The target is 50S ribosomal protein L25 from Buchnera aphidicola.

Target sequence: MITLNAIQRYNCGTGYSRRLRKIYHQLPGIIYGVNLIKKPLLISLIHDKVFYLQEKNEFYSEDLLLIVNKNKFFVRVKEIQRHAFKLNILHIDFISIKI

Starting nanobody, numbered sequentially along the chain: EVQLVESGGGLVQAGGSLRLSCAASGRTLEGFLFGWFRQAPGKERTFVARIGGPYGITYYADSVKGRFTISRDNAKNTVYLQMNSLKPEDTAIYYCAALDLLSPFDEFQYWGQGTQVTVSS

The two are predicted to dock like this:
């Protein structure tokens, strides 16, 4: 199962979150879920990992595991917004699934 | 798995230049993010530069921006750090590191042995 680490956006202030931003280009994302989360969960991912994974069929066709701080979310890719002319992703949305 | 071997360190006068090399073996560079880190005596290891992905996107720490250039040669499976306008505060052991882009881990997994850079005033 493809697994990605993420951190919650706007909950920054940990040394880990600050160190990651010094090293990696951050990709904003959202987890949507009607039955698990009263409002969408705003996350940040390592852009280069998602950019590499977006070329793989399994990324879209299979359930994914997102680890947000220590919490596990089983998700599917809902939408990716990409630049028209730049080699980068602007944001990514997921939908939470119940296991 | 990937193995990393650094070379090119040495003693240089302030204002001088050095080029570090990091030879990678085991797997091709395509699926990895590569970084250079450095550790001065008595200090924590700190980030210097990274290059990665199929398109070779780069990023630099503020302390080296404009002076250092990271690059790679996929045919030679080698990553470089060109260090110009060197200062005594650049004195450190320089480490090459790699992160597998398919790995769920956020920290660099593979590390070289390090190469000493000493900048004399």
């Amino acid at each position: 199962m493809i697994t990605l680490n993420a951190i919650q956006r706007y909950n920054c202030g940990t040394g880990y979150s600050r160190r990651l931003r010094k090293i990696y280009h951050q990709l904003p994302g959202i987890i949507y879920g009607v039955n698990l989360i009263k409002k969408p969960l705003l996350i940040s991912l390592i852009h280069d990992k998602v950019f590499y994974l977006q070329e793989k069929n399994e990324f879209y066709s299979e359930d994914l595991l997102l680890i947000v701080n220590k919490n596990k979310f089983f998700v599917r890719v809902k939408e990716i917004q990409r630049h028209a002319f730049k080699l980068n992703i602007l944001h990514i949305d997921f939908i939470s699934i119940k296991i | 798995e990937v193995q990393l071997v650094e070379s090119g360190g040495g003693l240089v006068q302030a204002g001088g230049s050095l080029r570090l090399s990091c030879a990678a073996s085991g797997r091709t560079l395509e699926g990895f993010l590569f970084g250079w880190f450095r550790q001065a005596p008595g200090k924590e290891r700190t980030f210097v530069a990274r290059i990665g992905g199929p398109y070779g996107i780069t990023y630099y720490a503020d302390s080296v921006k404009g002076r250092f250039t990271i690059s790679r040669d996929n045919a030679k499976n080698t990553v470089y750090l060109q260090m110009n306008s060197l200062k005594p505060e650049d004195t450190a052991i320089y480490y090459c590191a790699a992160l597998d882009l398919l790995s769920p881990f956020d920290e660099f997994q593979y590390w070289g042995q390090g190469t000493q850079v000493t900048v004399s005033s």

All structures and binding outcomes here are computed predictions, not measurements.

## Mutant 1: position 106

Does the nanobody swap D106->T affect binding?

Prediction: It seems to, as binding weakens sharply. In CDR3, D106 forms a salt bridge with target K49 and hydrogen bonds with target N5 and Y16. Neutral threonine probably cannot replace that network, and the mutant has no reliable modelled pose. The starting design remains the reference, the best so far and the base for new swaps.

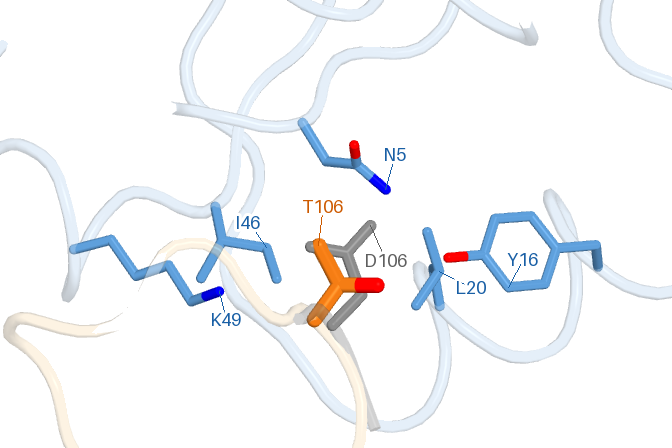
D106->T overlaid on the earlier pose near target N5, Y16 and K49, with the old side chain gray, the new one orange and target residues blue. Each close-up shows one of several predicted models, with close polar atoms joined by dashes; the text goes by what most predictions agree on, which may be fewer bonds.

## Mutant 2: position 30

Does E30->R make the nanobody less effective at binding?

Prediction: Yes, less effective. Either residue at this CDR1 position only grazes target Y52, so the cost may be indirect. Despite new CDR2 contacts, binder D106 loses its hydrogen bond to target Y16, and binder E107 its salt bridge to target R19.

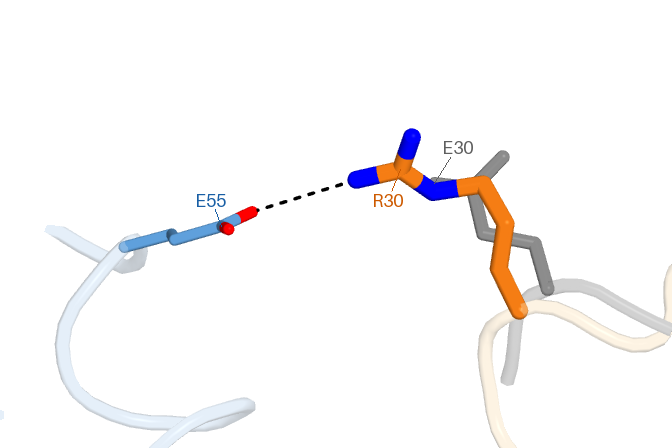
E30->R, shown with target E55.

## Mutant 3: positions 54, 55 and 104

How does P54->N/Y55->R/P104->V bind compared with the reference?

Prediction: More tightly, and it becomes the new reference. In CDR2, position 55 trades packing against target F51 and L87 for a salt bridge with target E55, while N54 makes no lasting contact. In CDR3, V104 rests against target T3 as proline did. The charge pair may help, but no swap is tested alone.

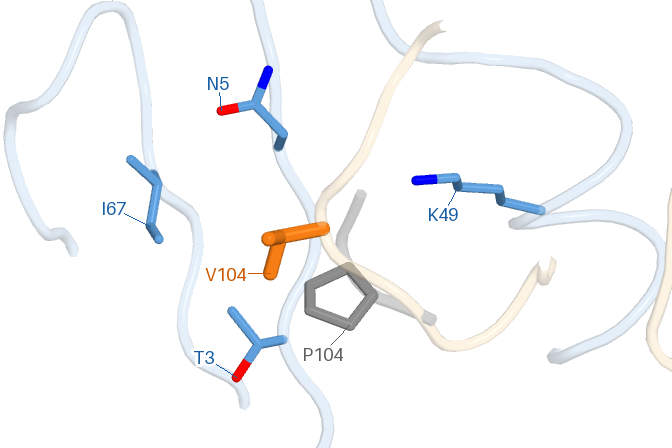
P104->V near target T3, N5 and K49.

## Mutant 4: CDR1 and CDR3

Would E30->F/L101->R/V104->S/E107->L bind better or worse than the reference?

Prediction: Much worse, with no dependable placement on the target. In the reference, binder L101 lies against target D48, K49 and Y52, binder V104 against target T3, and binder E107 against target Y24. An arginine beside K49 might be repelled, though the other swaps could also be responsible.

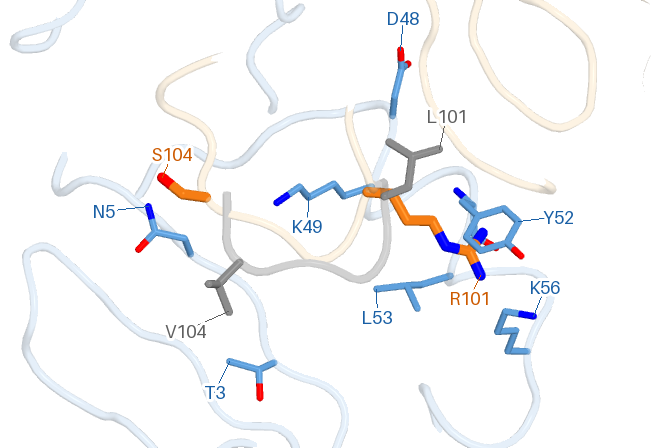
L101->R/V104->S overlaid on the earlier pose near target T3, D48, K49 and Y52.

## Mutant 5: position 50

Does R50->H change how the nanobody binds?

Prediction: It appears to, with improved binding, so H50 joins the reference. This CDR2 histidine keeps the hydrogen bond to the backbone of target I23, gives up the salt bridge to target D48 and meets target Y24. Its compact ring may let neighbours settle closer: binder L33 now reaches target D48, and binder Y59 reaches target Y24 and H25.

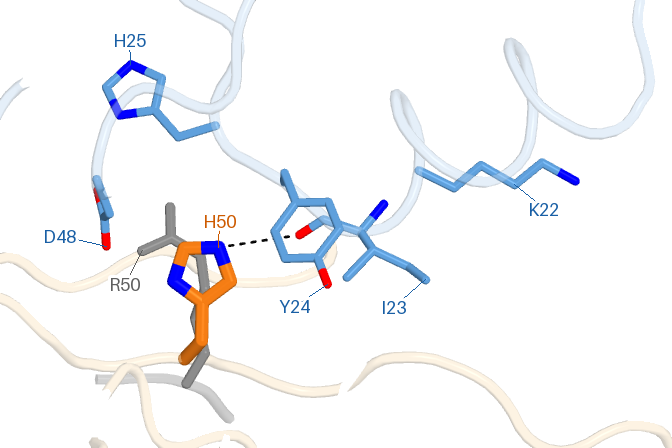
R50->H beside target I23, Y24 and D48.

## Mutant 6: all three loops

Does G31->N/G52->P/L102->A/E107->K leave the binder less effective?

Prediction: Yes, far less effective. Binder N31 and P52 gain contact with target Y52 and D48, respectively. However, the short A102 no longer reaches target K56, and reversing the charge at 107 removes a salt bridge to target R19. Those losses, or proline straining CDR2, may outweigh the gains.

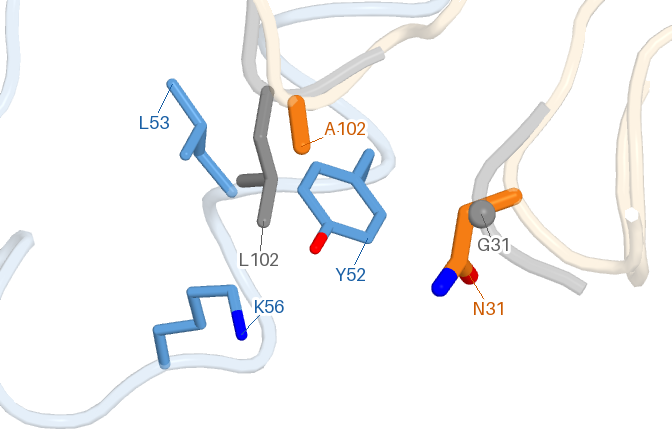
G31->N/L102->A near target Y52, L53 and K56.

## Mutant 7: CDR2 and CDR3

How does G52->L/I57->R/L102->E/F105->S compare with the reference?

Prediction: It binds more tightly, and all four swaps carry forward. Binder I57 lay against target F51 and L87. R57 keeps contact with L87, forms a salt bridge with target D48 and hydrogen bonds to target H25, N88 and the L87 backbone, while binder L52 now covers F51.

In CDR3, E102 adds polar chemistry where leucine offered only packing: a hydrogen bond to target Y52 and a salt bridge to target K56. Binder S105 retains the backbone hydrogen bond to target K49. Better charge matching plausibly helps, but the credit belongs to the set.

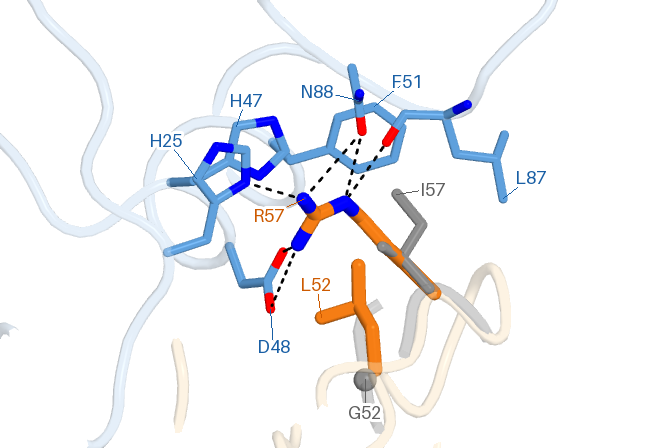
G52->L/I57->R among target H25, D48, F51, L87 and N88.

## Mutant 8: tryptophan at 106

Would D106->W bind better or worse than the reference?

Prediction: Worse. The large ring keeps aspartate's packing partners and adds target A6 and I7, but loses the salt bridge to target K49 and the hydrogen bond to target Y16. Extra surface apparently does not repay the lost polar interactions.

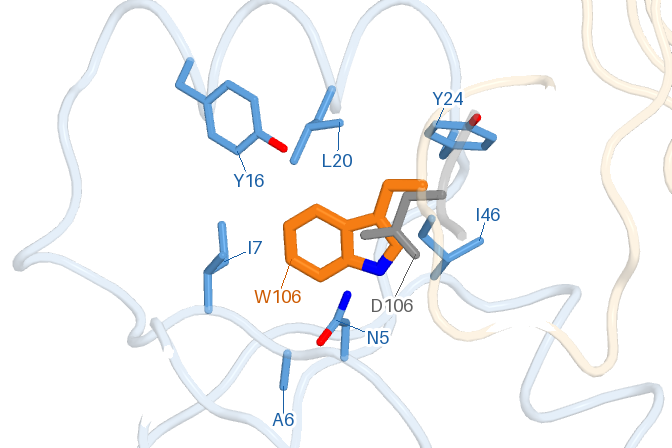
D106->W beside target A6, I7, Y16 and I46.

## Mutant 9: positions 33, 50 and 104

Does L33->K/H50->G/V104->L affect binding?

Prediction: It seems to, and binding is much weaker. K33 in CDR1 pairs with target D48 but leaves target Y24, and L104 adds contact with target L4. Glycine at 50 loses histidine's hold on target I23, while binder Y59 loses target I23 and Y24. Uncovering that patch is a possible cause.

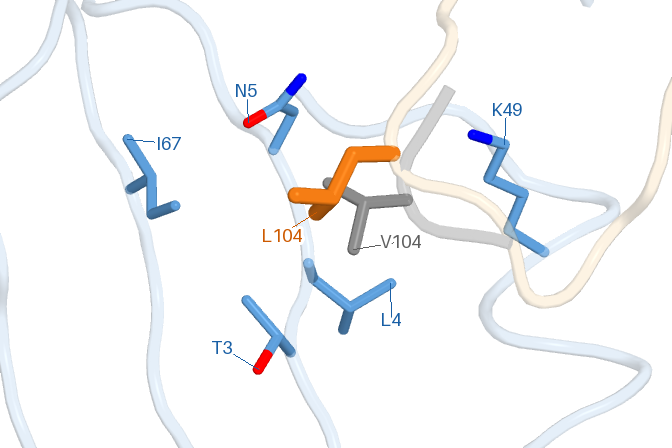
V104->L near target T3, L4 and N5.

## Mutant 10: position 52

Does L52->F make the nanobody a less effective binder?

Prediction: Yes, by a wide margin. Leucine sits against target F51, whereas phenylalanine lies against target D48. Binder L33 loses contact with D48, H50 its packing against target I23, and R57 its hydrogen bond to target H25. The rigid ring may be too bulky for its neighbours.

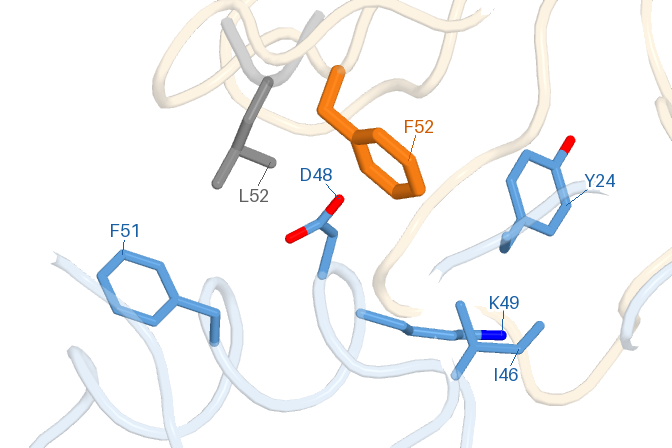
L52->F with target D48, K49 and F51.

## Mutant 11: position 57

How does R57->E bind relative to the reference?

Prediction: More weakly. Arginine's salt bridge and hydrogen bonds disappear, and glutamate only brushes target H25, D48 and N88. This single swap suggests that a long, positive hydrogen bond donor suits the area around D48 better than another acid.

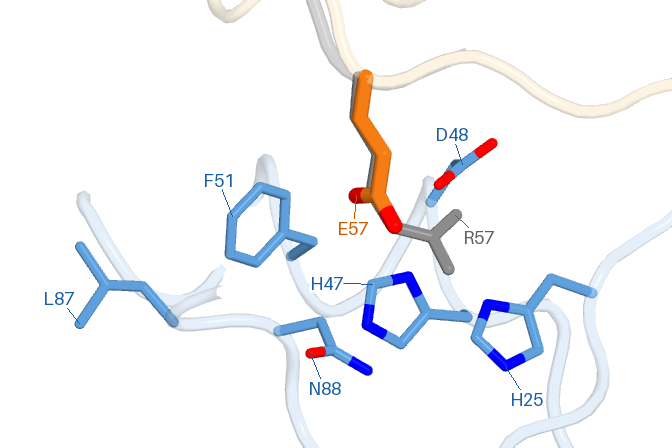
R57->E near target H25, D48 and N88.

## Mutant 12: glutamine at 106

Would D106->Q improve on the reference's binding or fall below it?

Prediction: It falls far below, and no convincing bound arrangement emerges. Glutamine can form hydrogen bonds, but it is longer than aspartate and has no charge to pair with target K49. Polarity alone seems insufficient here.

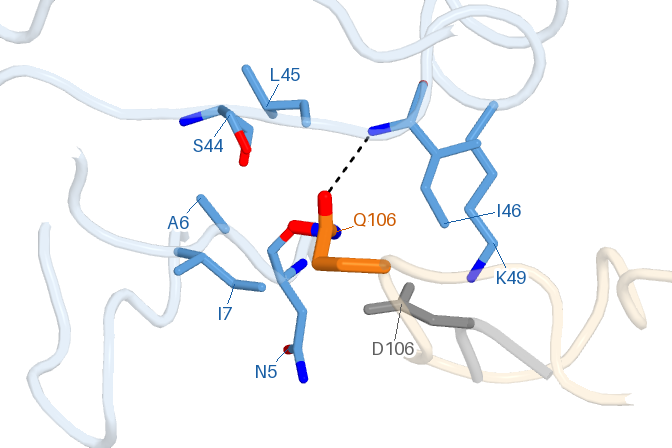
D106->Q with target N5, I46 and K49.

## Mutant 13: positions 52, 59, 99 and 107

Does L52->R/Y59->L/L99->W/E107->Q alter binding?

Prediction: Apparently so, with a large loss and no trustworthy pose. In the reference, binder L52 covers target F51, Y59 lies along target I23 to H25, and L99 meets target Y24 and K49, while binder E107 is peripheral. Added charge and bulk could disrupt that packing, but the cause is unresolved.

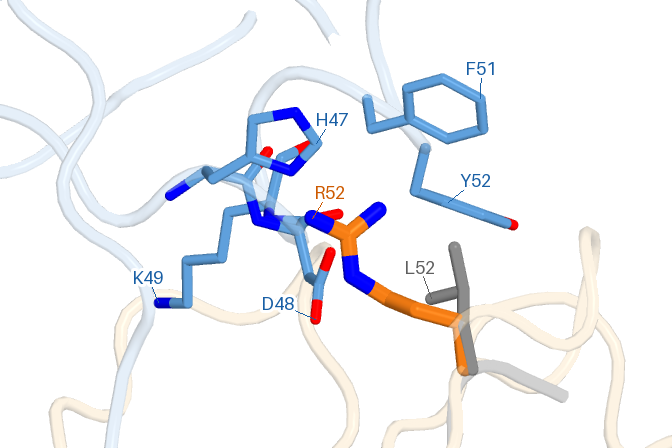
L52->R overlaid on the earlier pose near target D48, F51 and Y52.

## Mutant 14: aspartate at 59

Does Y59->D render the binder less effective?

Prediction: No, about equally effective, and the reference stays. This CDR2 swap gives up tyrosine's contacts with target I23, Y24 and H25 and puts a negative charge near target D48. The contacts do not explain why this is tolerated.

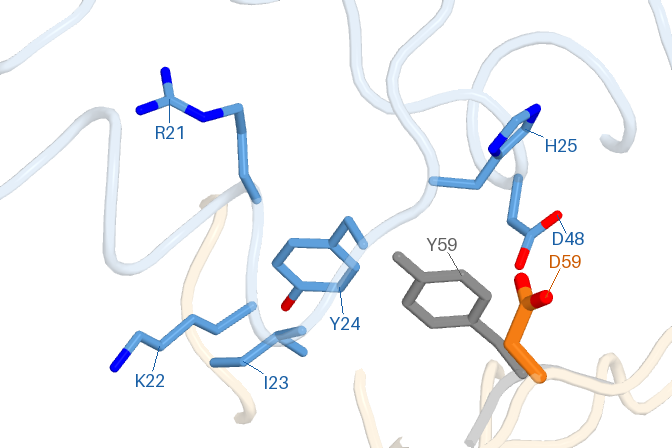
Y59->D beside target I23, Y24, H25 and D48.

## Mutant 15: positions 54, 55 and 103

How well does N54->R/R55->K/S103->Y bind next to the reference?

Prediction: Far more weakly, without a well-defined pose. In the reference, binder N54 is marginal, R55 engages target F51 and E55, and S103 has a backbone hydrogen bond with target K49. Tyrosine might crowd CDR3, or lysine might substitute poorly for arginine, but these effects cannot be separated.

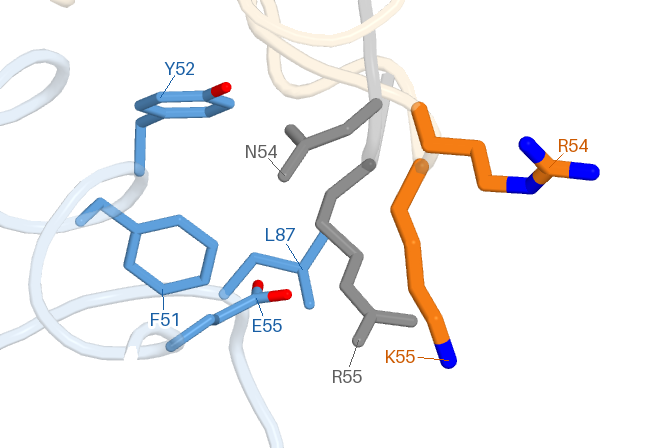
N54->R/R55->K overlaid on the earlier pose near target F51, Y52 and E55.

## Mutant 16: asparagine at 59

Would Y59->N bind better or worse than the reference?

Prediction: Neither; it is about the same, so Y59 stays. Asparagine still touches target H25 and forms a hydrogen bond with the backbone of target I23. Together with the aspartate result, this suggests the aromatic ring is dispensable.

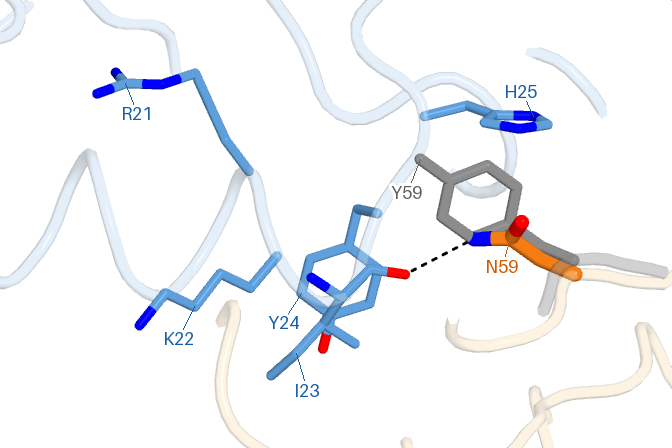
Y59->N near target I23, Y24 and H25.

## Mutant 17: positions 33, 50, 55 and 106

Does L33->A/H50->R/R55->G/D106->N influence binding?

Prediction: It seems to, as binding drops steeply. Binder R50 regains its salt bridge to target D48 but lets go of target I23. A33 loses target Y24, G55 loses target F51 and E55, and neutral N106 loses its links to target K49 and Y16. The damage is plausibly shared.

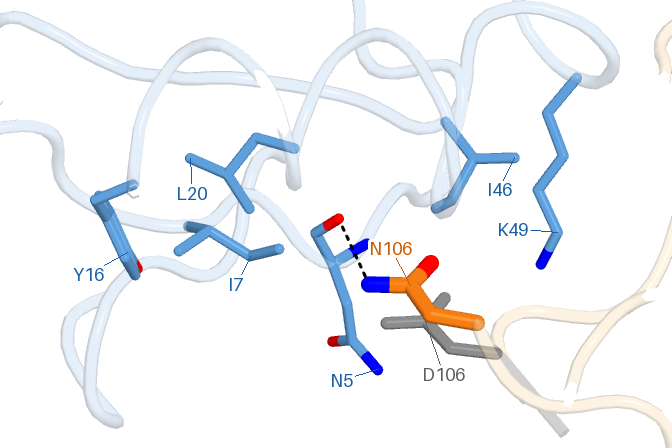
D106->N among target N5, Y16, I46 and K49.

## The best design

Mutant 7 is the overall best, with a confidently modelled interface and predicted binding far better than the start. It carries R50->H/G52->L/P54->N/Y55->R/I57->R/L102->E/P104->V/F105->S.

Final sequence: EVQLVESGGGLVQAGGSLRLSCAASGRTLEGFLFGWFRQAPGKERTFVAHILGNRGRTYYADSVKGRFTISRDNAKNTVYLQMNSLKPEDTAIYYCAALDLESVSDEFQYWGQGTQVTVSS

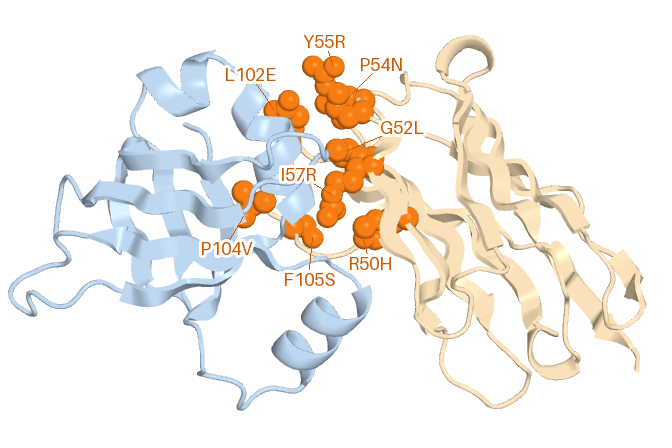
The whole final complex, with the target pale blue, the binder pale orange and side chains that differ from the start as orange spheres.

## What this target wants

The predictions favor charges matched to the target's own. The clearest case is binder D106, a short acid facing target K49 and Y16, where every replacement fares worse. They also favor R57 beside target D48. Binder R55 opposite target E55 and binder E102 opposite target K56 fit the pattern, though neither is tested alone.

Around these pairs, the favored design covers target I23 with H50 and framework F37 and F47, target Y24 with L33, L99 and F108, and target F51 with L52. Binder L101 lies against target K49 and Y52, and binder positions 103 to 105 hold K49 through backbone hydrogen bonds. Position 59 tolerates smaller polar residues.

On the binder, the predictions favor histidine over arginine at 50, and argue against phenylalanine at 52, an acid at 57, arginine at 30 and, above all, giving up the aspartate at 106.